Editing an antibody Fv against Arabidopsis La protein 2

The target is the HTH La-type RNA-binding domain of Arabidopsis thaliana La protein 2.

Target sequence (residues written without a prefix): SSFNEETAKKLLTQVEFYFSDSNLPTDGFLNREVTKSKDGLVSLPLVCSFSRMRNLLGLGNINREDIPPRIVEEVANLLRTSDFLKVSNNGQRIGRGTKLSKPE

Starting Fv (H: for heavy, L: for light, each chain numbered sequentially): VH: QVQLVQSGAEVKKPGASVKVSCKAFGYNITISAMHWVRQAPGQGLEWVGWIFPNDNDKNYAQKFQGRVTMTRDTSISTAYMELSRLRSDDTAVYYCARGIFSTDSLDIWGQGTMVTVSS VL: DIQMTQSPSSVSASVGDRVTIACRASESIGDFLNWYQQRPGKAPQLLIYAADLLESGVPSRFSGSGSGTDFTLTINSLQPEDFATYYCQQVFDEHATFGGGTKLEIK

A model of the two together, with the target as the first chain:
Amino acid sequence: SSFNEETAKKLLTQVEFYFSDSNLPTDGFLNREVTKSKDGLVSLPLVCSFSRMRNLLGLGNINREDIPPRIVEEVANLLRTSDFLKVSNNGQRIGRGTKLSKPE
Amino acid sequence: QVQLVQSGAEVKKPGASVKVSCKAFGYNITISAMHWVRQAPGQGLEWVGWIFPNDNDKNYAQKFQGRVTMTRDTSISTAYMELSRLRSDDTAVYYCARGIFSTDSLDIWGQGTMVTVSS
Amino acid sequence: DIQMTQSPSSVSASVGDRVTIACRASESIGDFLNWYQQRPGKAPQLLIYAADLLESGVPSRFSGSGSGTDFTLTINSLQPEDFATYYCQQVFDEHATFGGGTKLEIK
Repeated sequence: SSFNEETAKKLLTQVEFYFSDSNLPTDGFLNREVTKSKDGLVSLPLVCSFSRMRNLLGLGNINREDIPPRIVEEVANLLRTSDFLKVSNNGQRIGRGTKLSKPE
Repeated sequence: QVQLVQSGAEVKKPGASVKVSCKAFGYNITISAMHWVRQAPGQGLEWVGWIFPNDNDKNYAQKFQGRVTMTRDTSISTAYMELSRLRSDDTAVYYCARGIFSTDSLDIWGQGTMVTVSS
Repeated sequence: DIQMTQSPSSVSASVGDRVTIACRASESIGDFLNWYQQRPGKAPQLLIYAADLLESGVPSRFSGSGSGTDFTLTINSLQPEDFATYYCQQVFDEHATFGGGTKLEIK
């Protein structure tokens, strides 16, 4: 892959965390994006613009609309290896493959 | 019912260190970053840094680099900020606050800990 | 670091008034801006995130607008509990910075 092994693991773990039962119910911004979507998938460039993602991707101070398409494609390919996440066919949207659980 | 509860006020002499604790109730501290923000008397808010308790990753404002250390003990849901080589202009209320990863917004704040540095 | 300039530094207004508070960034920060309210003697509370989205439980008389370098917080029909200090915060850069604050006082 275009990412070294350590960075790939961090990226995958980070995105899985965003959509996890632990994070998604408390992250109002991301939850709003999921709820607006008919299939629950949200913009992958948007997710790449989160500050921790920008740091892991080495993008620095960059606007959400300026995330390089090549980076989005590479992240999408990495995220397709997850057995938890769902990536759209064109690699532009991301979400979870299972419904959000109601933790007790 | 999410709540952050900080340790009590401290009075210190110049050159000493202070360690402020921030205990989380009602949520798992590993799900978000914990930020520290200070406010000198009559002044505005100043960001000190953050720690991500899950992997112990940290980020400090340049001003505090070399003097601040942020740590955590996830077994007791507690984050810590230690500031060393204190000076009189470190006198401030120190807040912990929960950060939301998508927006870096600070949605839950502790009550604040007054740290007074005087000779 | 990115500098955040708030104006005015203070404003006097009456209950029922409409107030607009400005926040300007030294460089473009997109929509990476949050607003906080701090009542005297209390910790700050989040009002607005992502420039224009209301935090849960915040009254609809609060609204945010702007992107890039120029942002505003608007309070429609001021209530007695709205007299406080308001801070903007940029979160575009890895080292977040706050504006200097705007103190809203009763006239």

All structures and binding outcomes here are computed predictions, not measurements.

1. Q: H:Ile31 rests on target Phe17 and Ser22, L:Phe32 on Arg54 and Arg64, and L:Phe92 on the Asn61–Asn63 loop. Would H:Ile31→Lys, L:Phe32→Arg and L:Phe92→Trp hurt binding? A: Yes, they are predicted to hurt badly. L:Arg32 hydrogen-bonds to Ser49 but sits near the like-charged Arg54, and the salt bridge from L:Asp31 to Arg64 disappears. A charged lysine against the Phe17 ring may also be costly, though no edit is isolated.

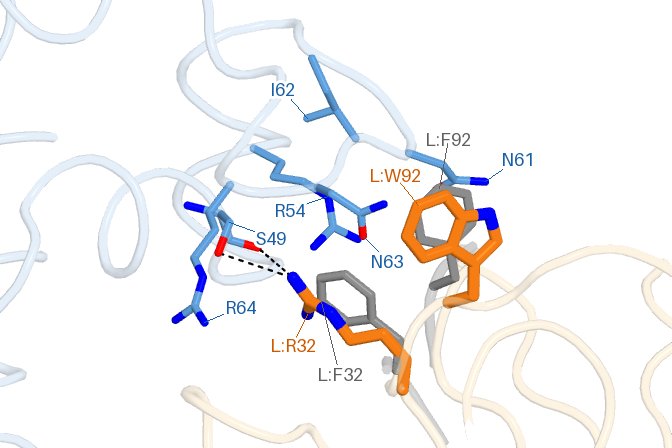
L:Phe92→Trp and L:Phe32→Arg near Ser49, Arg54 and Asn61–Arg64, with old side chains gray, new ones orange and target residues blue. Throughout, dashed lines are the polar contacts of just the one model drawn; the text goes by what most predictions agree on, which may be fewer bonds.

2. Q: L:Phe92 lies along the target loop, L:Asp93 hydrogen-bonds to Asn61, and L:Glu94 grazes Asn55 and Asn61. Does binding go up, go down or stay flat with L:Phe92→Tyr, L:Asp93→Ser and L:Glu94→Gln? A: Flat, in the model. Serine gives up the Asn61 bond, while tyrosine bonds to the backbone of Asn61 and Ile62, and glutamine to that of Ser51. The trades may cancel.

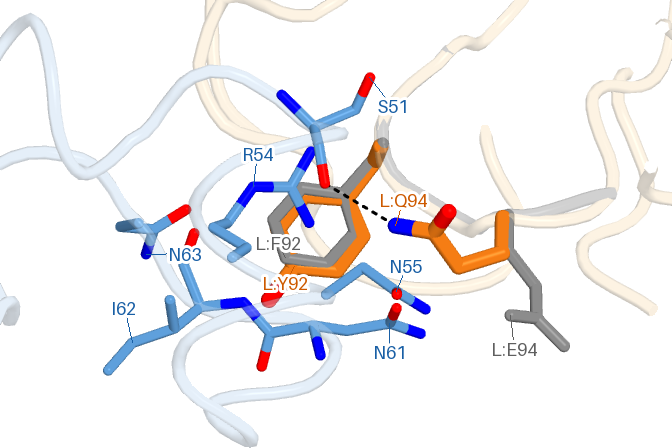
L:Phe92→Tyr and L:Glu94→Gln with target Ser51, Asn55, Asn61 and Ile62.

3. Q: H:Ile31 touches Phe17, H:Asp104 hydrogen-bonds to Ser51, and L:Phe32 leans on Arg54 and Arg64. With H:Ile31→Ala, H:Asp104→Asn and L:Phe32→Asp, is binding tightened or loosened? A: Greatly loosened, by prediction. This candidate cannot be placed reliably on the target, so there are no new contacts to explain the loss.

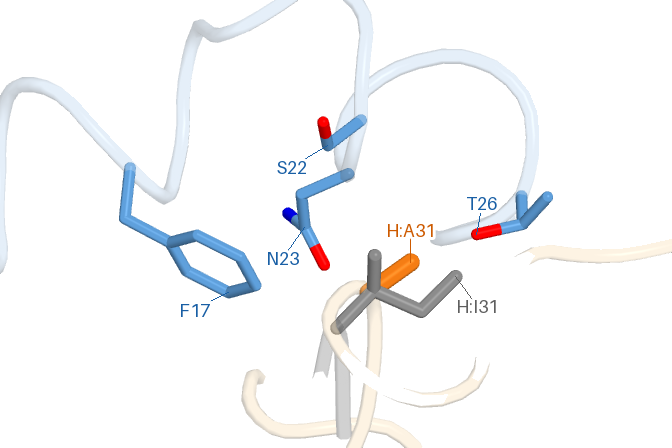
H:Ile31→Ala with target Phe17 and Ser22.

4. Q: H:Phe101 sits against Phe17 and Tyr18, L:Phe32 meets Arg54 and Arg64, and L:Val91 just reaches Arg54. Would H:Phe101→Val, L:Phe32→Glu and L:Val91→Trp weaken the hold? A: Yes, a large loss is predicted. Valine keeps the aromatic partners, glutamate forms salt bridges with both arginines, and tryptophan makes only glancing contact. However, H:Ser102 loses its backbone hydrogen bond to Asp27. Matching charges apparently cannot offset disruption elsewhere.

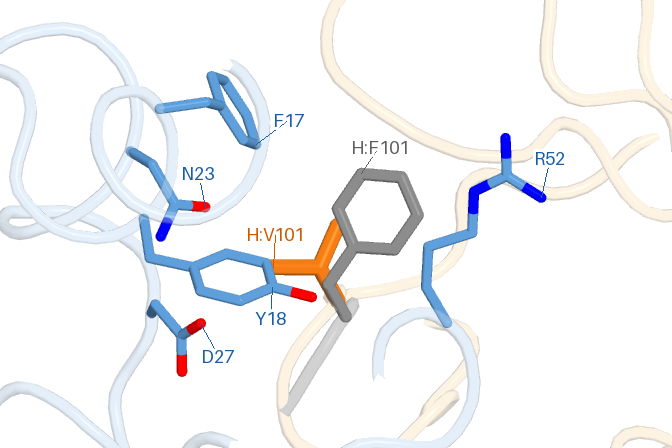
H:Phe101→Val with target Phe17, Tyr18 and Asp27.

5. Q: H:Phe101 covers Phe17 and Tyr18, L:Phe32 the two arginines, and L:Phe92 the Asn61 loop. Up, down or flat for H:Phe101→Pro, L:Phe32→Arg and L:Phe92→Trp? A: Predicted binding is flat. Proline keeps both aromatic contacts and adds Asn23. The light-chain edits behave as in candidate 1, suggesting that H:Lys31 is harmful there, that proline compensates here, or both.

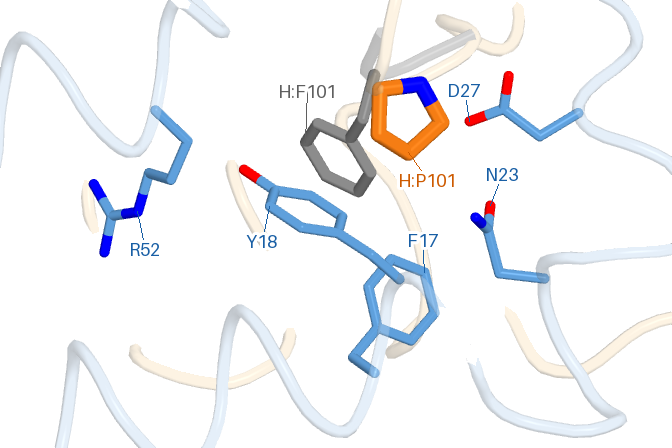
H:Phe101→Pro with target Phe17, Tyr18 and Asn23.

6. Q: H:Asn28 has no lasting target contact, H:Phe101 meets Phe17 and Tyr18, and L:Asp93 bonds to Asn61. Do H:Asn28→Leu, H:Phe101→Pro and L:Asp93→Ser tighten or loosen binding? A: They tighten it, by the look of the model, and this candidate becomes the parent sequence. Proline again reaches Asn23, and H:Asp55 gains a salt bridge to Lys10. Leucine finds no steady partner, and serine only brushes Asn61. Proline's rigid ring may favor a useful CDR-H3 shape, but the credit cannot be divided.

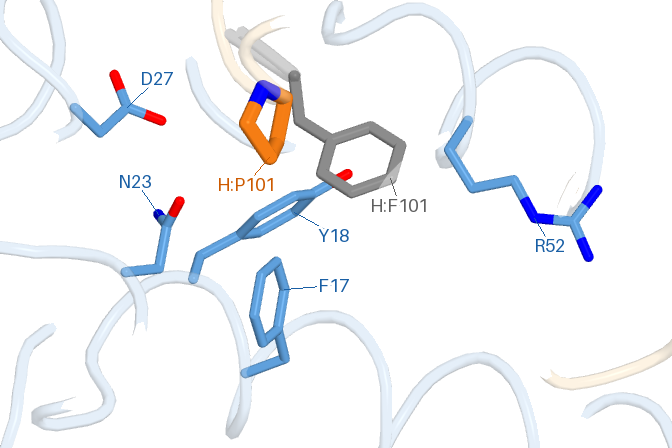
H:Phe101→Pro beside target Tyr18, Asn23 and Asp27.

7. Q: In the new parent sequence, H:Asp104 bonds to Ser51, L:Phe32 skims Ser49 and Arg54, L:Phe92 lines the loop, and L:Ser93 brushes Asn61. Would H:Asp104→Gly, L:Phe32→Arg, L:Phe92→Trp and L:Ser93→Asp hurt? A: Yes, severely, according to the prediction. Glycine offers Ser51 no side chain, and H:Ser102 slips off Phe29. Candidate 5 tolerates this same light chain, so removing H:Asp104 is the likeliest cause.

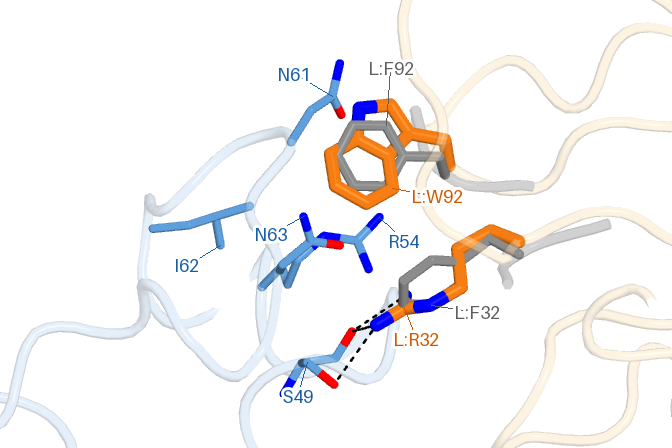
L:Phe92→Trp and L:Phe32→Arg with target Ser49, Arg54 and Asn61–Asn63.

8. Q: L:Asp31 pairs with Arg64, L:Phe92 lines the loop, L:Glu94 bonds to Asn55, and L:Ala96 has no steady target partner. Up, down or flat with L:Asp31→Asn, L:Phe92→Trp, L:Glu94→Gln and L:Ala96→Pro? A: Flat, as computed. The Arg64 salt bridge goes, and tryptophan shifts toward Asn63–Glu65. H:Asp104 loses its bond to Ser51, but L:Gln94 and H:Trp50 now bond to that serine, which may compensate.

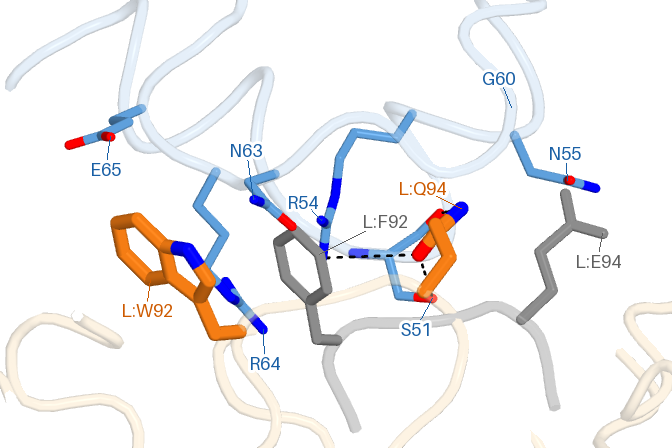
L:Phe92→Trp and L:Glu94→Gln with target Ser51, Arg54 and Asn63–Glu65.

9. Q: H:Ile31 touches Phe17, H:Asp55 bridges Lys10 and Arg52, and H:Thr103 and L:Tyr49 both meet Phe29. With H:Ile31→Leu, H:Asp55→Tyr, H:Thr103→Leu and L:Tyr49→Trp, is binding tightened or loosened? A: Loosened, the model suggests. H:Leu31 adds a backbone bond to Gln14, H:Leu103 reaches Phe50, and L:Trp49 reaches target Arg32. Yet tyrosine cannot keep the salt bridges, and H:Asp104 lets go of Ser51. These polar losses probably outweigh the extra packing.

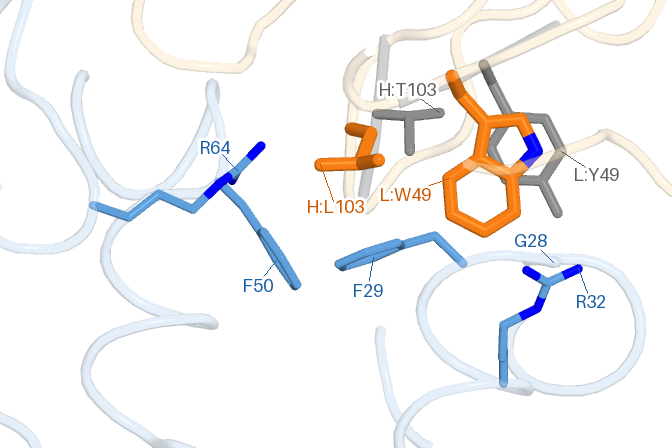
L:Tyr49→Trp and H:Thr103→Leu with target Phe29, Arg32 and Phe50.

10. Q: H:Ile31 rests on Phe17, L:Phe32 skims Ser49 and Arg54, L:Leu53 meets target Phe29 and Arg32, and L:Glu94 bonds to Asn55. Would H:Ile31→Phe, L:Phe32→Arg, L:Leu53→Met and L:Glu94→Lys hurt? A: No, they are predicted to help slightly, and all four enter the parent sequence. H:Phe31 lies against Phe17 and makes a backbone bond to Gln14, while methionine keeps leucine's partners. Lysine leaves Asn55, which H:Asp57 picks up. Aromatic packing may help offset the lost Arg64 salt bridge and the repulsion between L:Arg32 and Arg54.

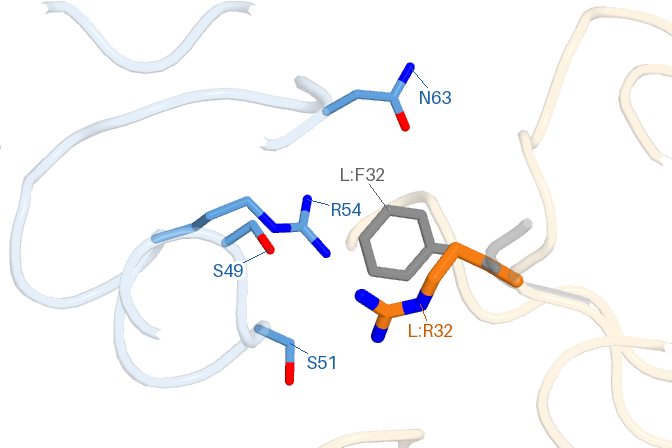
L:Phe32→Arg with target Ser49, Ser51 and Arg54.

11. Q: H:Thr30, H:Met34 and L:Gly30 make no persistent target contact. Is binding up, down or flat after H:Thr30→Ile, H:Met34→Leu and L:Gly30→Ser? A: It is expected to stay flat. Serine grazes Asn63 and the other two remain unengaged, so the small shifts elsewhere seem to matter little.

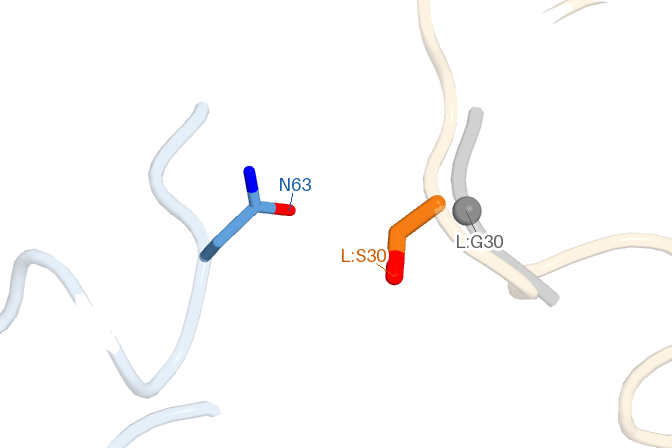
L:Gly30→Ser with target Asn63.

12. Q: H:Asn56 and H:Gly99 lack stable target contacts, while L:Phe92 now lies against Asn61 and Ile62. With H:Asn56→Gly, H:Gly99→Ala and L:Phe92→Trp, is binding tightened or loosened? A: Seemingly neither, in the model. The larger indole ring extends to Asn63, but H:Asp57 loses its bond to Asn55, perhaps an even exchange.

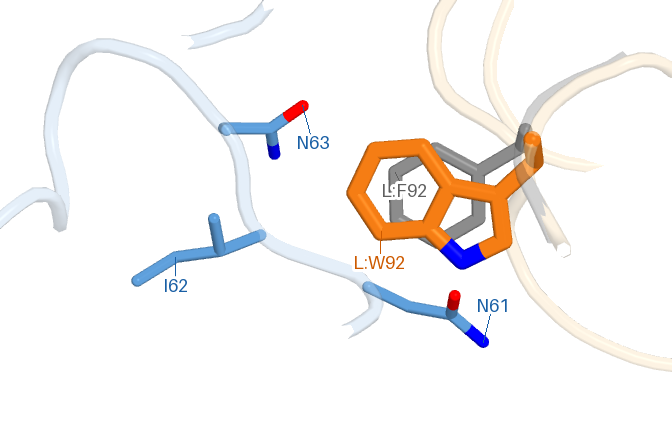
L:Phe92→Trp with target Asn61, Ile62 and Asn63.

13. Q: H:Ser32 scarcely reaches Phe17, H:Gly99 has no steady target partner, and L:Phe92 meets Asn61 and Ile62. Would H:Ser32→His, H:Gly99→Ala and L:Phe92→Trp hurt? A: No, a slight gain is predicted, making this the parent sequence. Tryptophan again reaches Asn63, and histidine lightly touches Phe17 and Asn23. The edge over candidate 12 could come from adding histidine or from keeping H:Asn56; the contacts do not settle which.

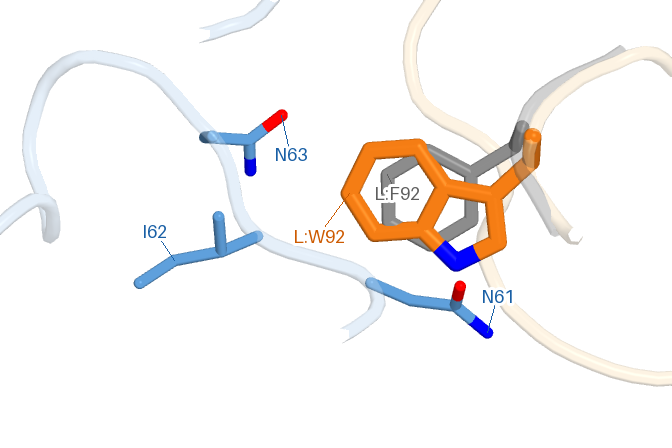
L:Phe92→Trp beside the target's Asn61–Asn63 loop.

14. Q: H:Pro101 nestles against Tyr18 and Asn23, L:Tyr49 meets Phe29, and L:Ser93 brushes Asn61. Up, down or flat with H:Pro101→His, L:Tyr49→Trp and L:Ser93→Tyr? A: Sharply down, by prediction. Tryptophan adds Gly28 and tyrosine settles on Asn61, but histidine trades Asn23 for Phe17. Target Asp27 loses both its contact with H:Ile100 and its bond to the H:Ser102 backbone, which suggests that CDR-H3 is unseated.

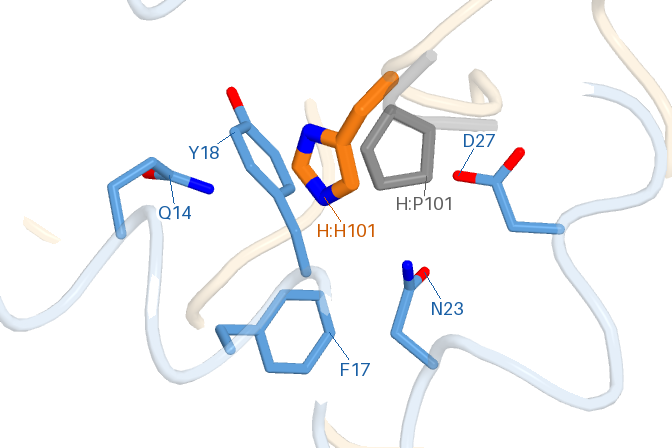
H:Pro101→His with target Phe17, Tyr18, Asn23 and Asp27.

15. Q: H:Phe31 covers Thr13 and Phe17, H:Ser102 bonds to Asp27, H:Asp104 bonds to Ser51, and L:Ala50 grazes Phe29. Do H:Phe31→Trp, H:Ser102→Leu, H:Asp104→Leu and L:Ala50→Tyr tighten or loosen binding? A: They are predicted to loosen it greatly. No dependable bound arrangement emerges, so the cause is uncertain. Leucines cannot replace those side-chain hydrogen bonds, and the added bulk may crowd the site.

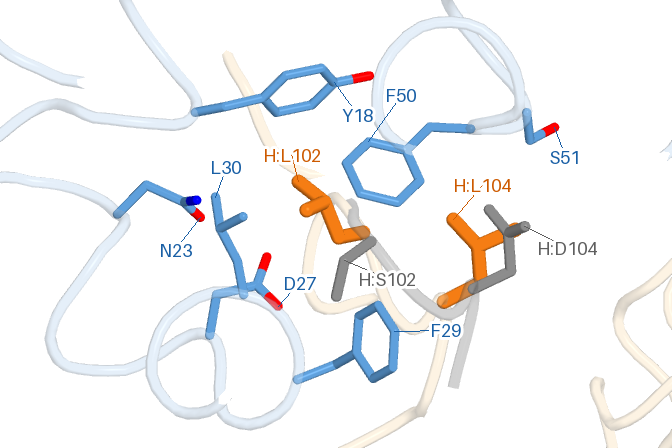
H:Ser102→Leu and H:Asp104→Leu with target Asp27, Phe29 and Ser51.

Candidate 13 is the best overall, with predicted binding far better than the starting Fv's. It combines the edits of candidates 6, 10 and 13.

Final sequence: VH: QVQLVQSGAEVKKPGASVKVSCKAFGYLITFHAMHWVRQAPGQGLEWVGWIFPNDNDKNYAQKFQGRVTMTRDTSISTAYMELSRLRSDDTAVYYCARAIPSTDSLDIWGQGTMVTVSS VL: DIQMTQSPSSVSASVGDRVTIACRASESIGDRLNWYQQRPGKAPQLLIYAADMLESGVPSRFSGSGSGTDFTLTINSLQPEDFATYYCQQVWSKHATFGGGTKLEIK

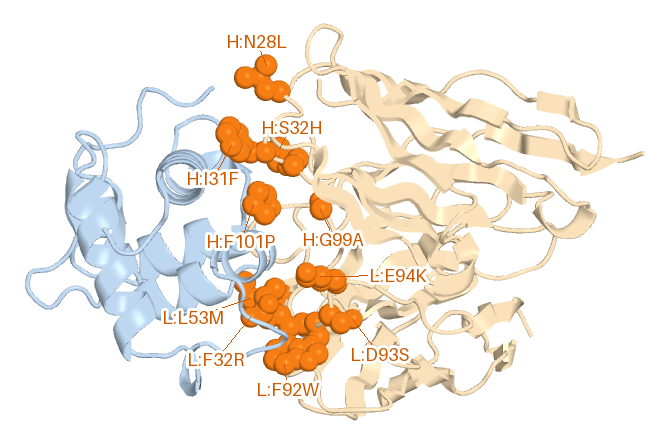
The final complex, with the target pale blue, the binder pale orange and side chains that differ from the start as orange spheres.

What does this target want from a binder? The predictions favor small polar side chains in CDR-H3, with H:Ser102 bonding to Asp27 and H:Asp104 to Ser51, beside a compact H:Pro101 against Tyr18 and Asn23. They also favor acidic H:Asp55 and H:Asp57 facing the basic Lys10 and Arg52.

Around these, they favor aromatic or nonpolar cover: H:Phe31 on Phe17, L:Tyr49 on Phe29, L:Met53 on target Arg32, and a ring at L:92 along the Asn61 loop, where Phe, Tyr and Trp all appear acceptable.

The predictions argue against replacing H:Asp104, giving up the H:Asp55 salt bridges, or gaining packing at the expense of the Asp27 hydrogen bonds. A charged or tiny residue at H:31 is also suspect. Because every candidate carries several edits, these preferences for individual positions remain inferences.